The starting design is a minibinder of two helices joined by a short loop, modelled against a CYTH domain-containing protein from the Asgard group. All structures and binding effects described here are computed, and only experiment could confirm them.

Target sequence: MSNPEIQVLLKIRTELNSEIDRLKDMIARLEVHIESLDAQIARGSFVTADAAIPKEGTTARPTSIIETGESQTITIMNKAGNLELGMVETIEQTMRIIPAEHAVYDITRGAFARFFLERILGKFQQEDRHRVENGEIEWEDAFDFEVNAEDNILDEMIIRNIGDDARQKEIHTALRWALEKTYSAR

Starting binder: SNSEIKEKILKILQEELLPAFFDAMDVIFEEFDGEEDEELLDEGFDIATNAYEEIKKKIKRIVLR

Backbone model:
Amino acid sequence: MSNPEIQVLLKIRTELNSEIDRLKDMIARLEVHIESLDAQIARGSFVTADAAIPKEGTTARPTSIIETGESQTITIMNKAGNLELGMVETIEQTMRIIPAEHAVYDITRGAFARFFLERILGKFQQEDRHRVENGEIEWEDAFDFEVNAEDNILDEMIIRNIGDDARQKEIHTALRWALEKTYSAR
Amino acid sequence: SNSEIKEKILKILQEELLPAFFDAMDVIFEEFDGEEDEELLDEGFDIATNAYEEIKKKIKRIVLR
């Protein structure tokens, strides 16, 4: 009898190993670029790094002045881009997540409760709890979240003290995934 | 080497890992969502999450070395 649990674990391992190999290739290519830059610097004449990665349009860096207390709203679409899942209103370090009117999200579903809340947001909450315990931040500045639901159906979600750009991108990506997997139409 | 460049490389590599992580999550969810077996779903979530976190740490160690 083939255990479905073992079959899924083998698939996950294969997928992650493939991605590890792809990332190793990217690291090797970037190390070559770093060696080239070091050689230019060692020649004593620094020229502008024109590696030509002018990512102009993605100024979604929230550290810019454009986030000085002003509200920003982003629509969350599914991966295919054809279904609105909800909206994220962001002011400084606070996100407010509002489901789309046509969407019903049962917050007890595994993709939302067990993965998004527990493993993604819970991880950040744990990280910041350690920082508070170590005196690195105050508890008022620690990552936290609040889920408002009626009869287990999501009304809104608030995430506070969300952190740096890397953490925010992880939250946005995980949120889209969790909502898409939890989605049902009214 | 320039620490600013290393930070940019780290960000790029960790951001490239996100789609791979959620591709793995898609596989887990497609295999177990209709089975009503939350234990298998949890085990898949744990394996994928732990692997993702270990890879993030390895990338950081390699880049900031």

Binder Phe21, Phe22, Met25 and Phe29, on the first helix, and Phe45, on the second, cover a patch around target Phe115 and Trp177. Acidic binder side chains ring this patch, pairing with target Lys79, Arg109, Arg114, Arg119 and Lys181. Another face of the binder lies along the target's long N-terminal helix.

## Design 1: Leu40 and Ile55

With Leu40→Gln and Ile55→Thr, the predicted binding outlook is positive. Both swaps make the second helix more polar. Position 40 stops resting on target Glu5, and position 55 leaves target Ile20 to graze Leu23, while binder Leu18 gains contact with target Thr173. These changes do not readily explain the gain. Both swaps are carried forward into the working design.

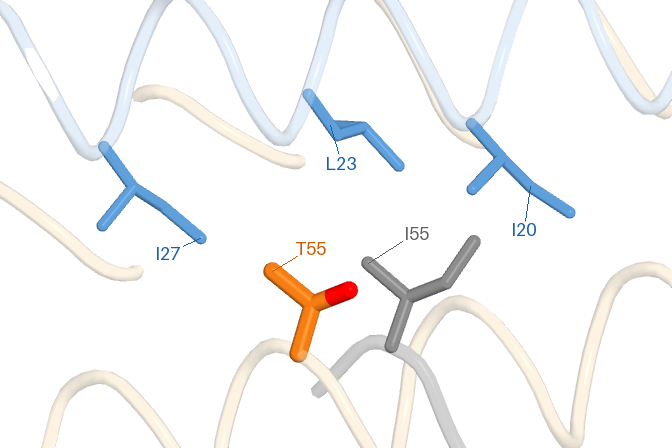
Ile55→Thr near target Ile20, Leu23 and Ile27, with the old side chain gray, the new one orange and target residues blue. Each close-up shows one of several predicted models, with close polar atoms joined by dashes; some don't hold up in repeat predictions, and the text doesn't count them.

## Design 2: Leu13, Leu17 and Phe45

In silico, Leu13→Phe, Leu17→Phe and Phe45→Leu should lower affinity sharply. The binder shifts, and position 13 loses target Leu30, although position 17 still meets Leu23. Leu45 keeps target Arg114 and Arg119, adding a backbone hydrogen bond with the latter, but no longer reaches Gly110 or Phe115. Losing the broad ring may matter, though the three swaps cannot be separated.

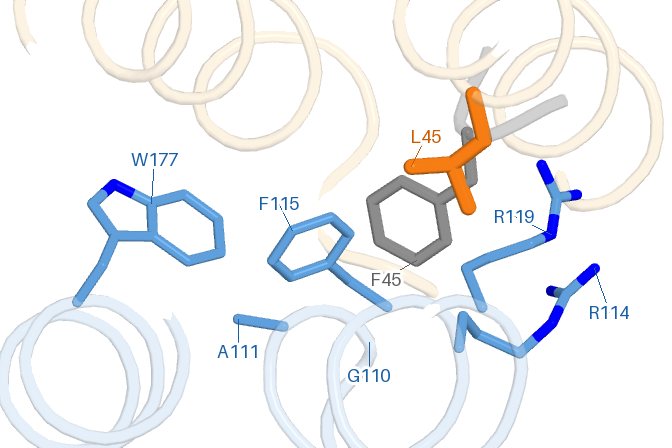
Phe45→Leu beside target Gly110, Arg114, Phe115 and Arg119.

## Design 3: Glu16, Asp42 and Ile59

If the binder takes on Glu16→Leu, Asp42→Gln and Ile59→Lys, its engagement with the target will likely be severely impaired. No reliable pose emerges, so only the old contacts offer clues. Glu16 lay against target Met26, Asp42 paired with Arg114 and Arg119, and Ile59 rested on Ile27. Removing a charge between two arginines and adding one at a hydrophobic contact could both be costly.

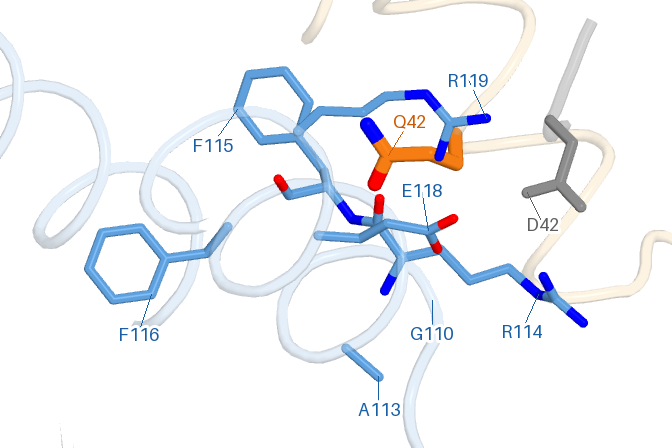
Asp42→Gln, laid onto the earlier pose, near target Arg114 and Arg119.

## Design 4: Leu13, Phe32 and Glu53

The variant with Leu13→Asn, Phe32→Val and Glu53→Ala is predicted to bind more weakly than the working design. Asn13 loses target Leu30, Val32 gives up Val8 and only brushes Ile12, and Ala53 cannot keep the salt bridge to Lys123. In the shifted pose, binder Glu35 replaces Asp33 as the partner of target Arg109, which apparently does not make up for these losses.

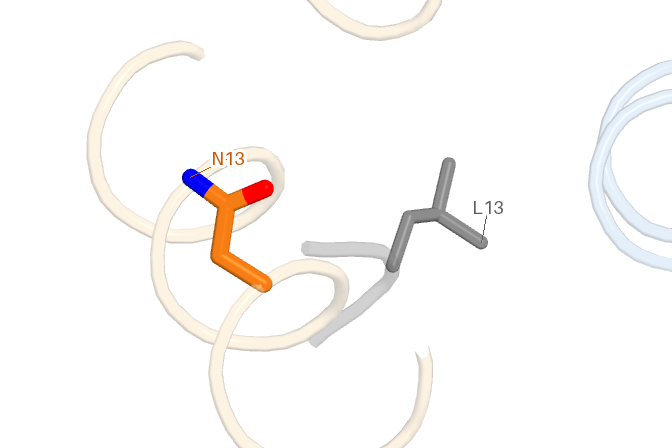
Leu13→Asn, with the old binder laid onto the new pose and no target residue close enough to draw.

## Design 5: Ala24 and Phe45

Compared with the working design, Ala24→Val and Phe45→Ile produce looser predicted binding. Val24 settles against target Leu16, which alanine only skimmed. Ile45 holds target Phe115 and Arg119 but loses Gly110 and Arg114. Like leucine before it, isoleucine covers only part of the surface that the flat ring spans.

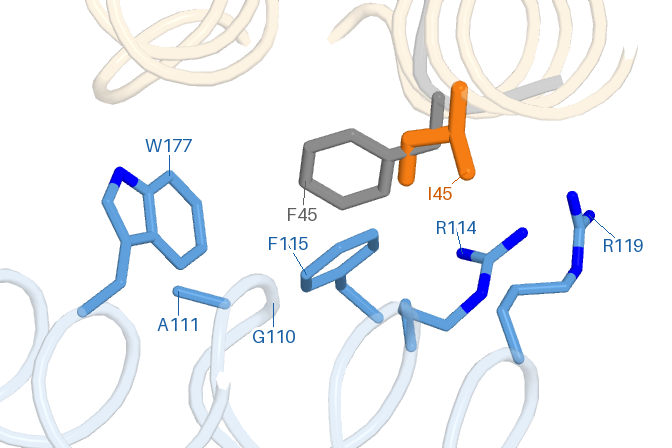
Phe45→Ile beside target Gly110, Arg114, Phe115 and Arg119.

## Design 6: Ala24 and Phe32

For Ala24→Val with Phe32→Tyr, the computed strength of binding persists. Val24 now meets target Glu19, and the loop's aromatic ring moves from target Val8 to Ile12. Since valine is tolerated here, Phe45→Ile is the likelier cause of the previous loss. Neither swap is kept.

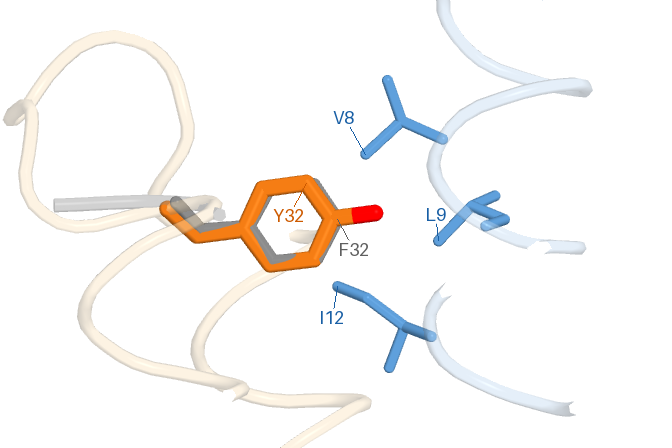
Phe32→Tyr near target Val8, Leu9 and Ile12.

## Design 7: Glu15 and Phe21

The predicted outlook for Glu15→Gln and Phe21→Asn is strongly negative. Gln15 loses its hold on target Lys169, and the small, polar Asn21 no longer covers Phe115. Binder Asp26 and Tyr52 also lose their bonds to target Lys79 and Glu170. Stripping a ring from the hydrophobic patch is a plausible cause, although the lost charge may contribute.

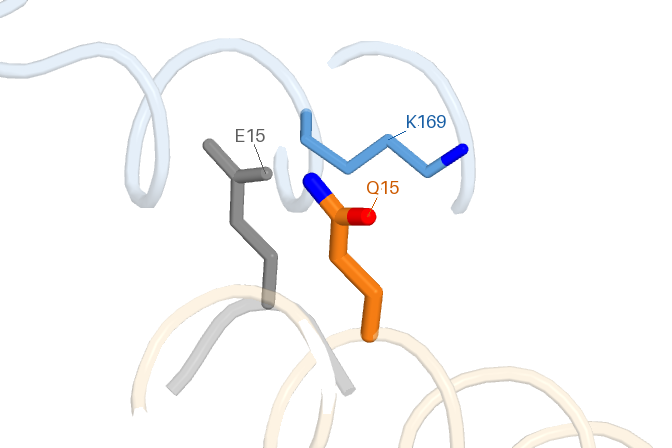
Glu15→Gln beside target Lys169.

## Design 8: Glu16 and Phe32

In silico, Glu16→Asn and Phe32→Tyr should leave affinity about the same. The shorter Asn16 makes only glancing contact with target Met26 and Glu19, and Tyr32 lies on Glu5 instead of Val8. Tyrosine has now found different partners in two designs, suggesting a loosely defined contact. The working design stands.

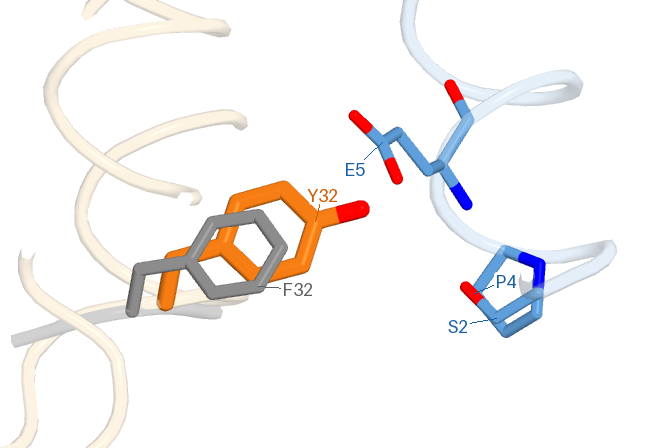
Phe32→Tyr, with the old binder laid onto the new pose, near target Ser2, Pro4 and Glu5.

## Design 9: Ser3, Asp33 and Ala51

With Ser3→Lys, Asp33→Gly and Ala51→Leu, engagement with the target will likely be preserved. Position 3 stays clear of the interface. Gly33 surrenders the salt bridge to target Arg109, while Leu51 reaches Ile20, which alanine did not. The loss and gain may cancel, or both may be minor. None of the swaps is adopted.

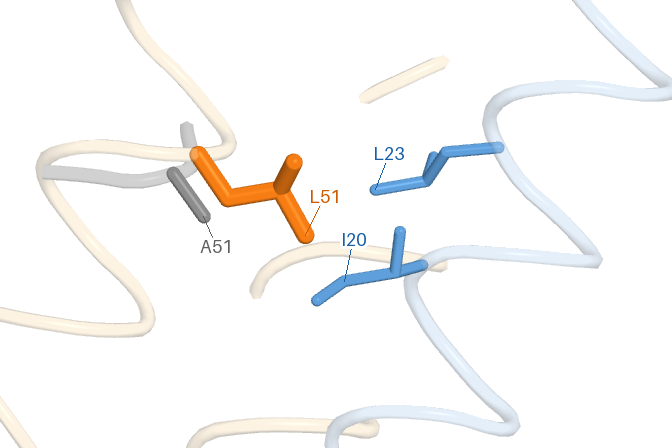
Ala51→Leu near target Ile20 and Leu23.

## Design 10: Ile5 and Met25

The Ile5→Leu and Met25→Glu variant is expected to bind far more weakly, and it yields no trustworthy pose. Ile5 had no lasting target contact, whereas Met25 lay against target Phe115 and Trp177. Burying a carboxylate there would strip it of water, making Met25→Glu the likelier cause.

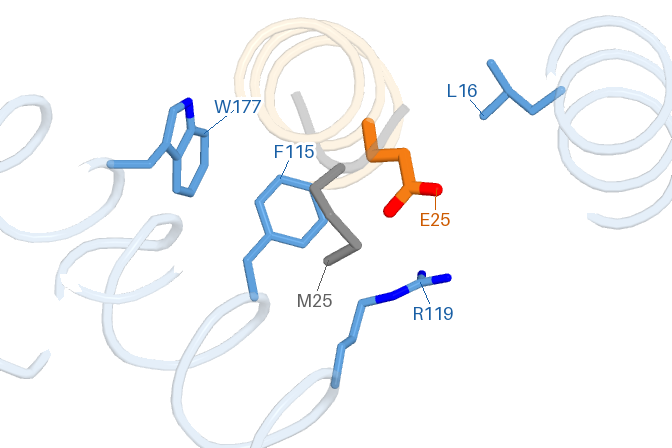
Met25→Glu near target Phe115 and Trp177.

## Design 11: Asn2 and Gln40

Asn2→Asp and Gln40→Asn produce predicted binding equivalent to that of the working design. Asp2 comes near the like charge of target Asp38, and Asn40 touches Glu5, which glutamine did not. Both contacts are peripheral and seem to count for little. Asn2 and Gln40 stay.

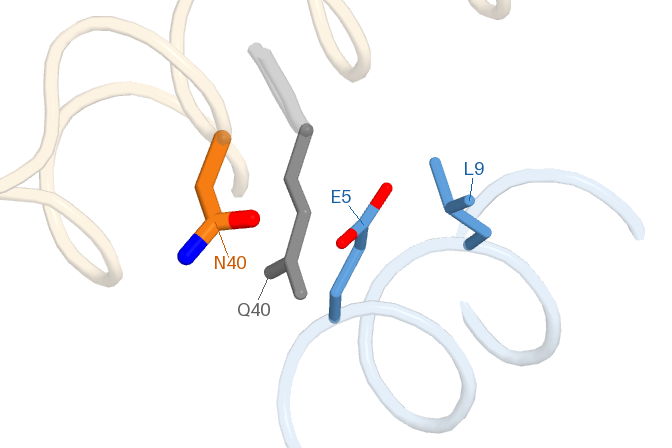
Gln40→Asn near target Glu5 and Leu9.

## Design 12: Asn2 and Met25

For Asn2→Ile with Met25→Trp, the computed strength of binding shrinks greatly. Position 2 remains away from the target. Trp25 still contacts target Phe115 and Trp177, but binder Phe21 loses Phe115 and Tyr52 loses its hydrogen bond to target Glu170. The bulky indole probably crowds its neighbours. Together with the glutamate result, this suggests that the site needs a side chain both nonpolar and slender.

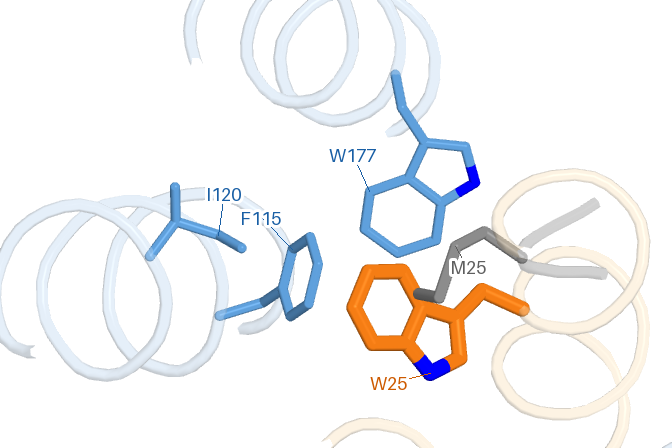
Met25→Trp among target Phe115, Ile120 and Trp177.

## Design 13: Asp26, Phe29 and Asp42

With Asp26→Ser, Phe29→Leu and Asp42→Leu, the predicted outlook is markedly negative. Ser26 hydrogen-bonds to target Trp177 and Lys181, but the salt bridges to Lys79 and Lys181 are gone. Leu42 touches target Arg114 yet cannot pair with it or with Arg119. Leu29 keeps the ring's partners, target Ala111, Trp177 and Lys181. Removing two acids from this basic rim is the most evident explanation, though the smaller side chain at 29 may also cost something.

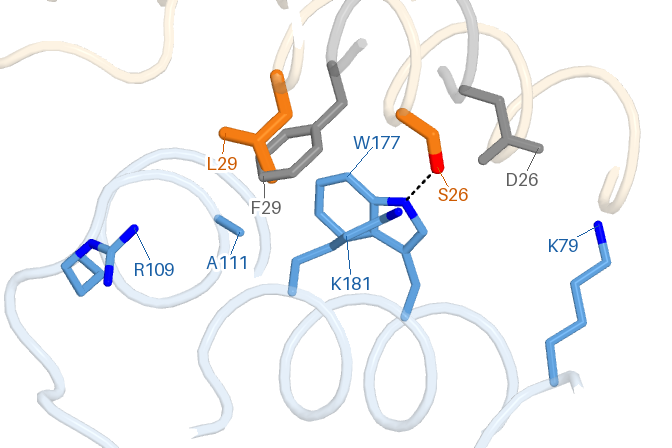
Phe29→Leu and Asp26→Ser near target Lys79, Ala111, Trp177 and Lys181.

## Design 14: Phe22 and Glu38

In silico, Phe22→Tyr and Glu38→Gln should lower affinity substantially. Tyr22 occupies the same pocket of target Phe115, Thr173, Ala174 and Trp177, but brings a hydroxyl into largely nonpolar surroundings. Gln38 forfeits the salt bridge to target Arg114. Either change could account for the loss.

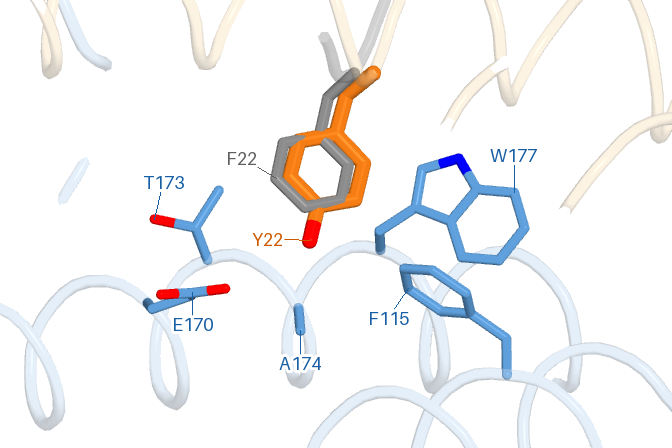
Phe22→Tyr among target Phe115, Thr173, Ala174 and Trp177.

## Design 15: Glu15, Leu41 and Ala48

If the binder takes on Glu15→Asp, Leu41→Gln and Ala48→Tyr, engagement will likely be impaired. Each new side chain gains locally: Asp15 forms a salt bridge with target Lys169, Gln41 hydrogen-bonds to Arg114, and Tyr48 presses on Leu16. However, the binder shifts and its Asp33 loses target Arg109. Making room for tyrosine may force this movement, but the contacts give no clear answer.

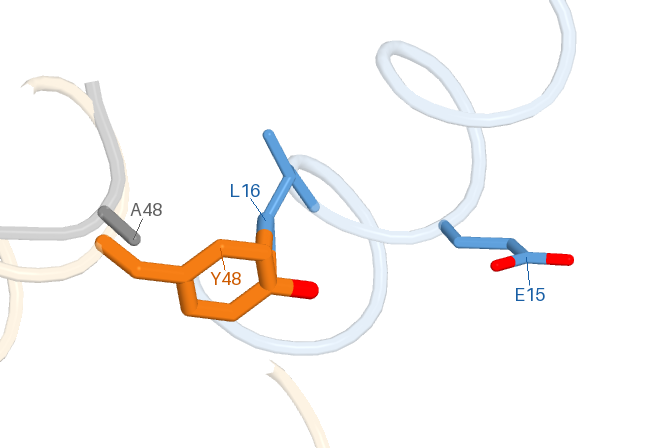
Ala48→Tyr beside target Glu15 and Leu16.

## Design 16: Asn2, Gly34 and Thr49

The variant with Asn2→Glu, Gly34→Asp and Thr49→Val is predicted to bind more strongly than the working design. Glu2 has no stable partner, and Val49, like threonine, only skims target Phe115 and Arg119. Where glycine made no lasting contact, Asp34 forms salt bridges with target Arg109 and Arg114 and a hydrogen bond to the Gly110 backbone. The pose shifts, breaking the bridges from binder Asp33 to target Arg109 and from binder Asp42 to target Arg119. The new loop anchor plausibly outweighs these losses, although it is not tested alone. All three swaps join the working design.

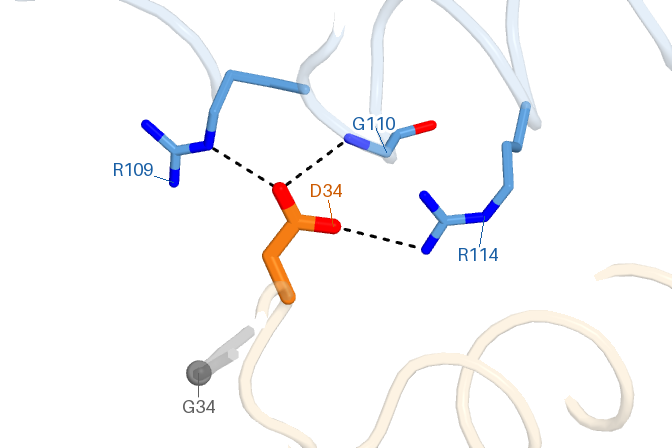
Gly34→Asp, with the old binder laid onto the new pose, beside target Arg109, Gly110 and Arg114.

## Design 17: Phe21, Glu38 and Ala51

Against this updated working design, Phe21→Leu, Glu38→Asp and Ala51→Phe produce looser predicted binding. Asp38 retains the salt bridge to target Arg114, and as the pose shifts, position 51 exchanges target Met26 for Leu16 and Ile20. Leu21 loses both target Phe115 and Ile120. Asparagine also lost contact here, which suggests that the position needs the ring's reach as well as its hydrophobicity.

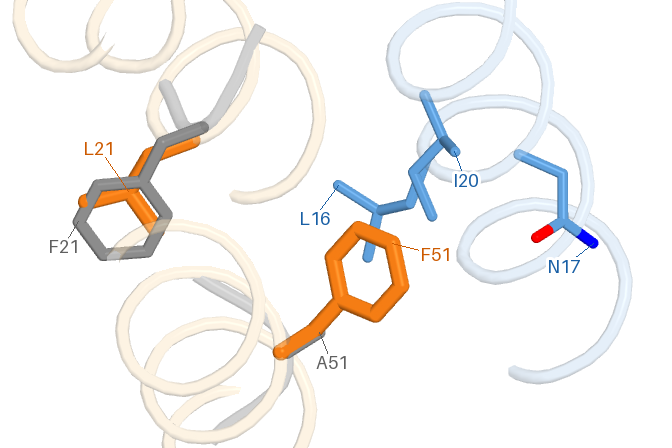
Ala51→Phe and Phe21→Leu, with the old binder laid onto the new pose, near target Leu16, Asn17 and Ile20.

## What the target asks of a binder

The best design overall is design 16, which carries Asn2→Glu, Gly34→Asp, Leu40→Gln, Thr49→Val and Ile55→Thr. Its interface is modelled with confidence, and it is predicted to bind better than the starting design.

Its sequence: SESEIKEKILKILQEELLPAFFDAMDVIFEEFDDEEDEEQLDEGFDIAVNAYEETKKKIKRIVLR

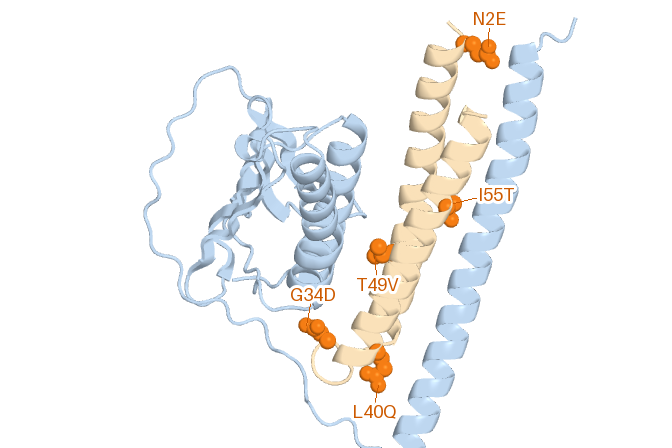
The whole final complex, with the target pale blue, the binder pale orange and side chains that differ from the start as orange spheres.

Because the swaps come in groups, the roles of single positions are inferences. The predictions favor a closely fitted hydrophobic core over target Phe115 and Trp177, with phenylalanine at binder positions 21, 22, 29 and 45 and a flexible methionine at 25. Around it they favor acids: binder Asp26 facing target Lys79 and Lys181, and binder Asp34, Glu38 and Asp42 facing the Arg109 and Arg114 region. Contacts with the target's N-terminal helix vary between models and offer less dependable guidance, and binder positions 40 and 55 accept polar side chains.

The predictions disfavor aliphatic or small polar replacements for the rings at binder positions 21 and 45, charge or extra bulk at 25, and possibly a hydroxyl at 22. They also argue against neutralizing the acids that face target Arg114 and Lys181.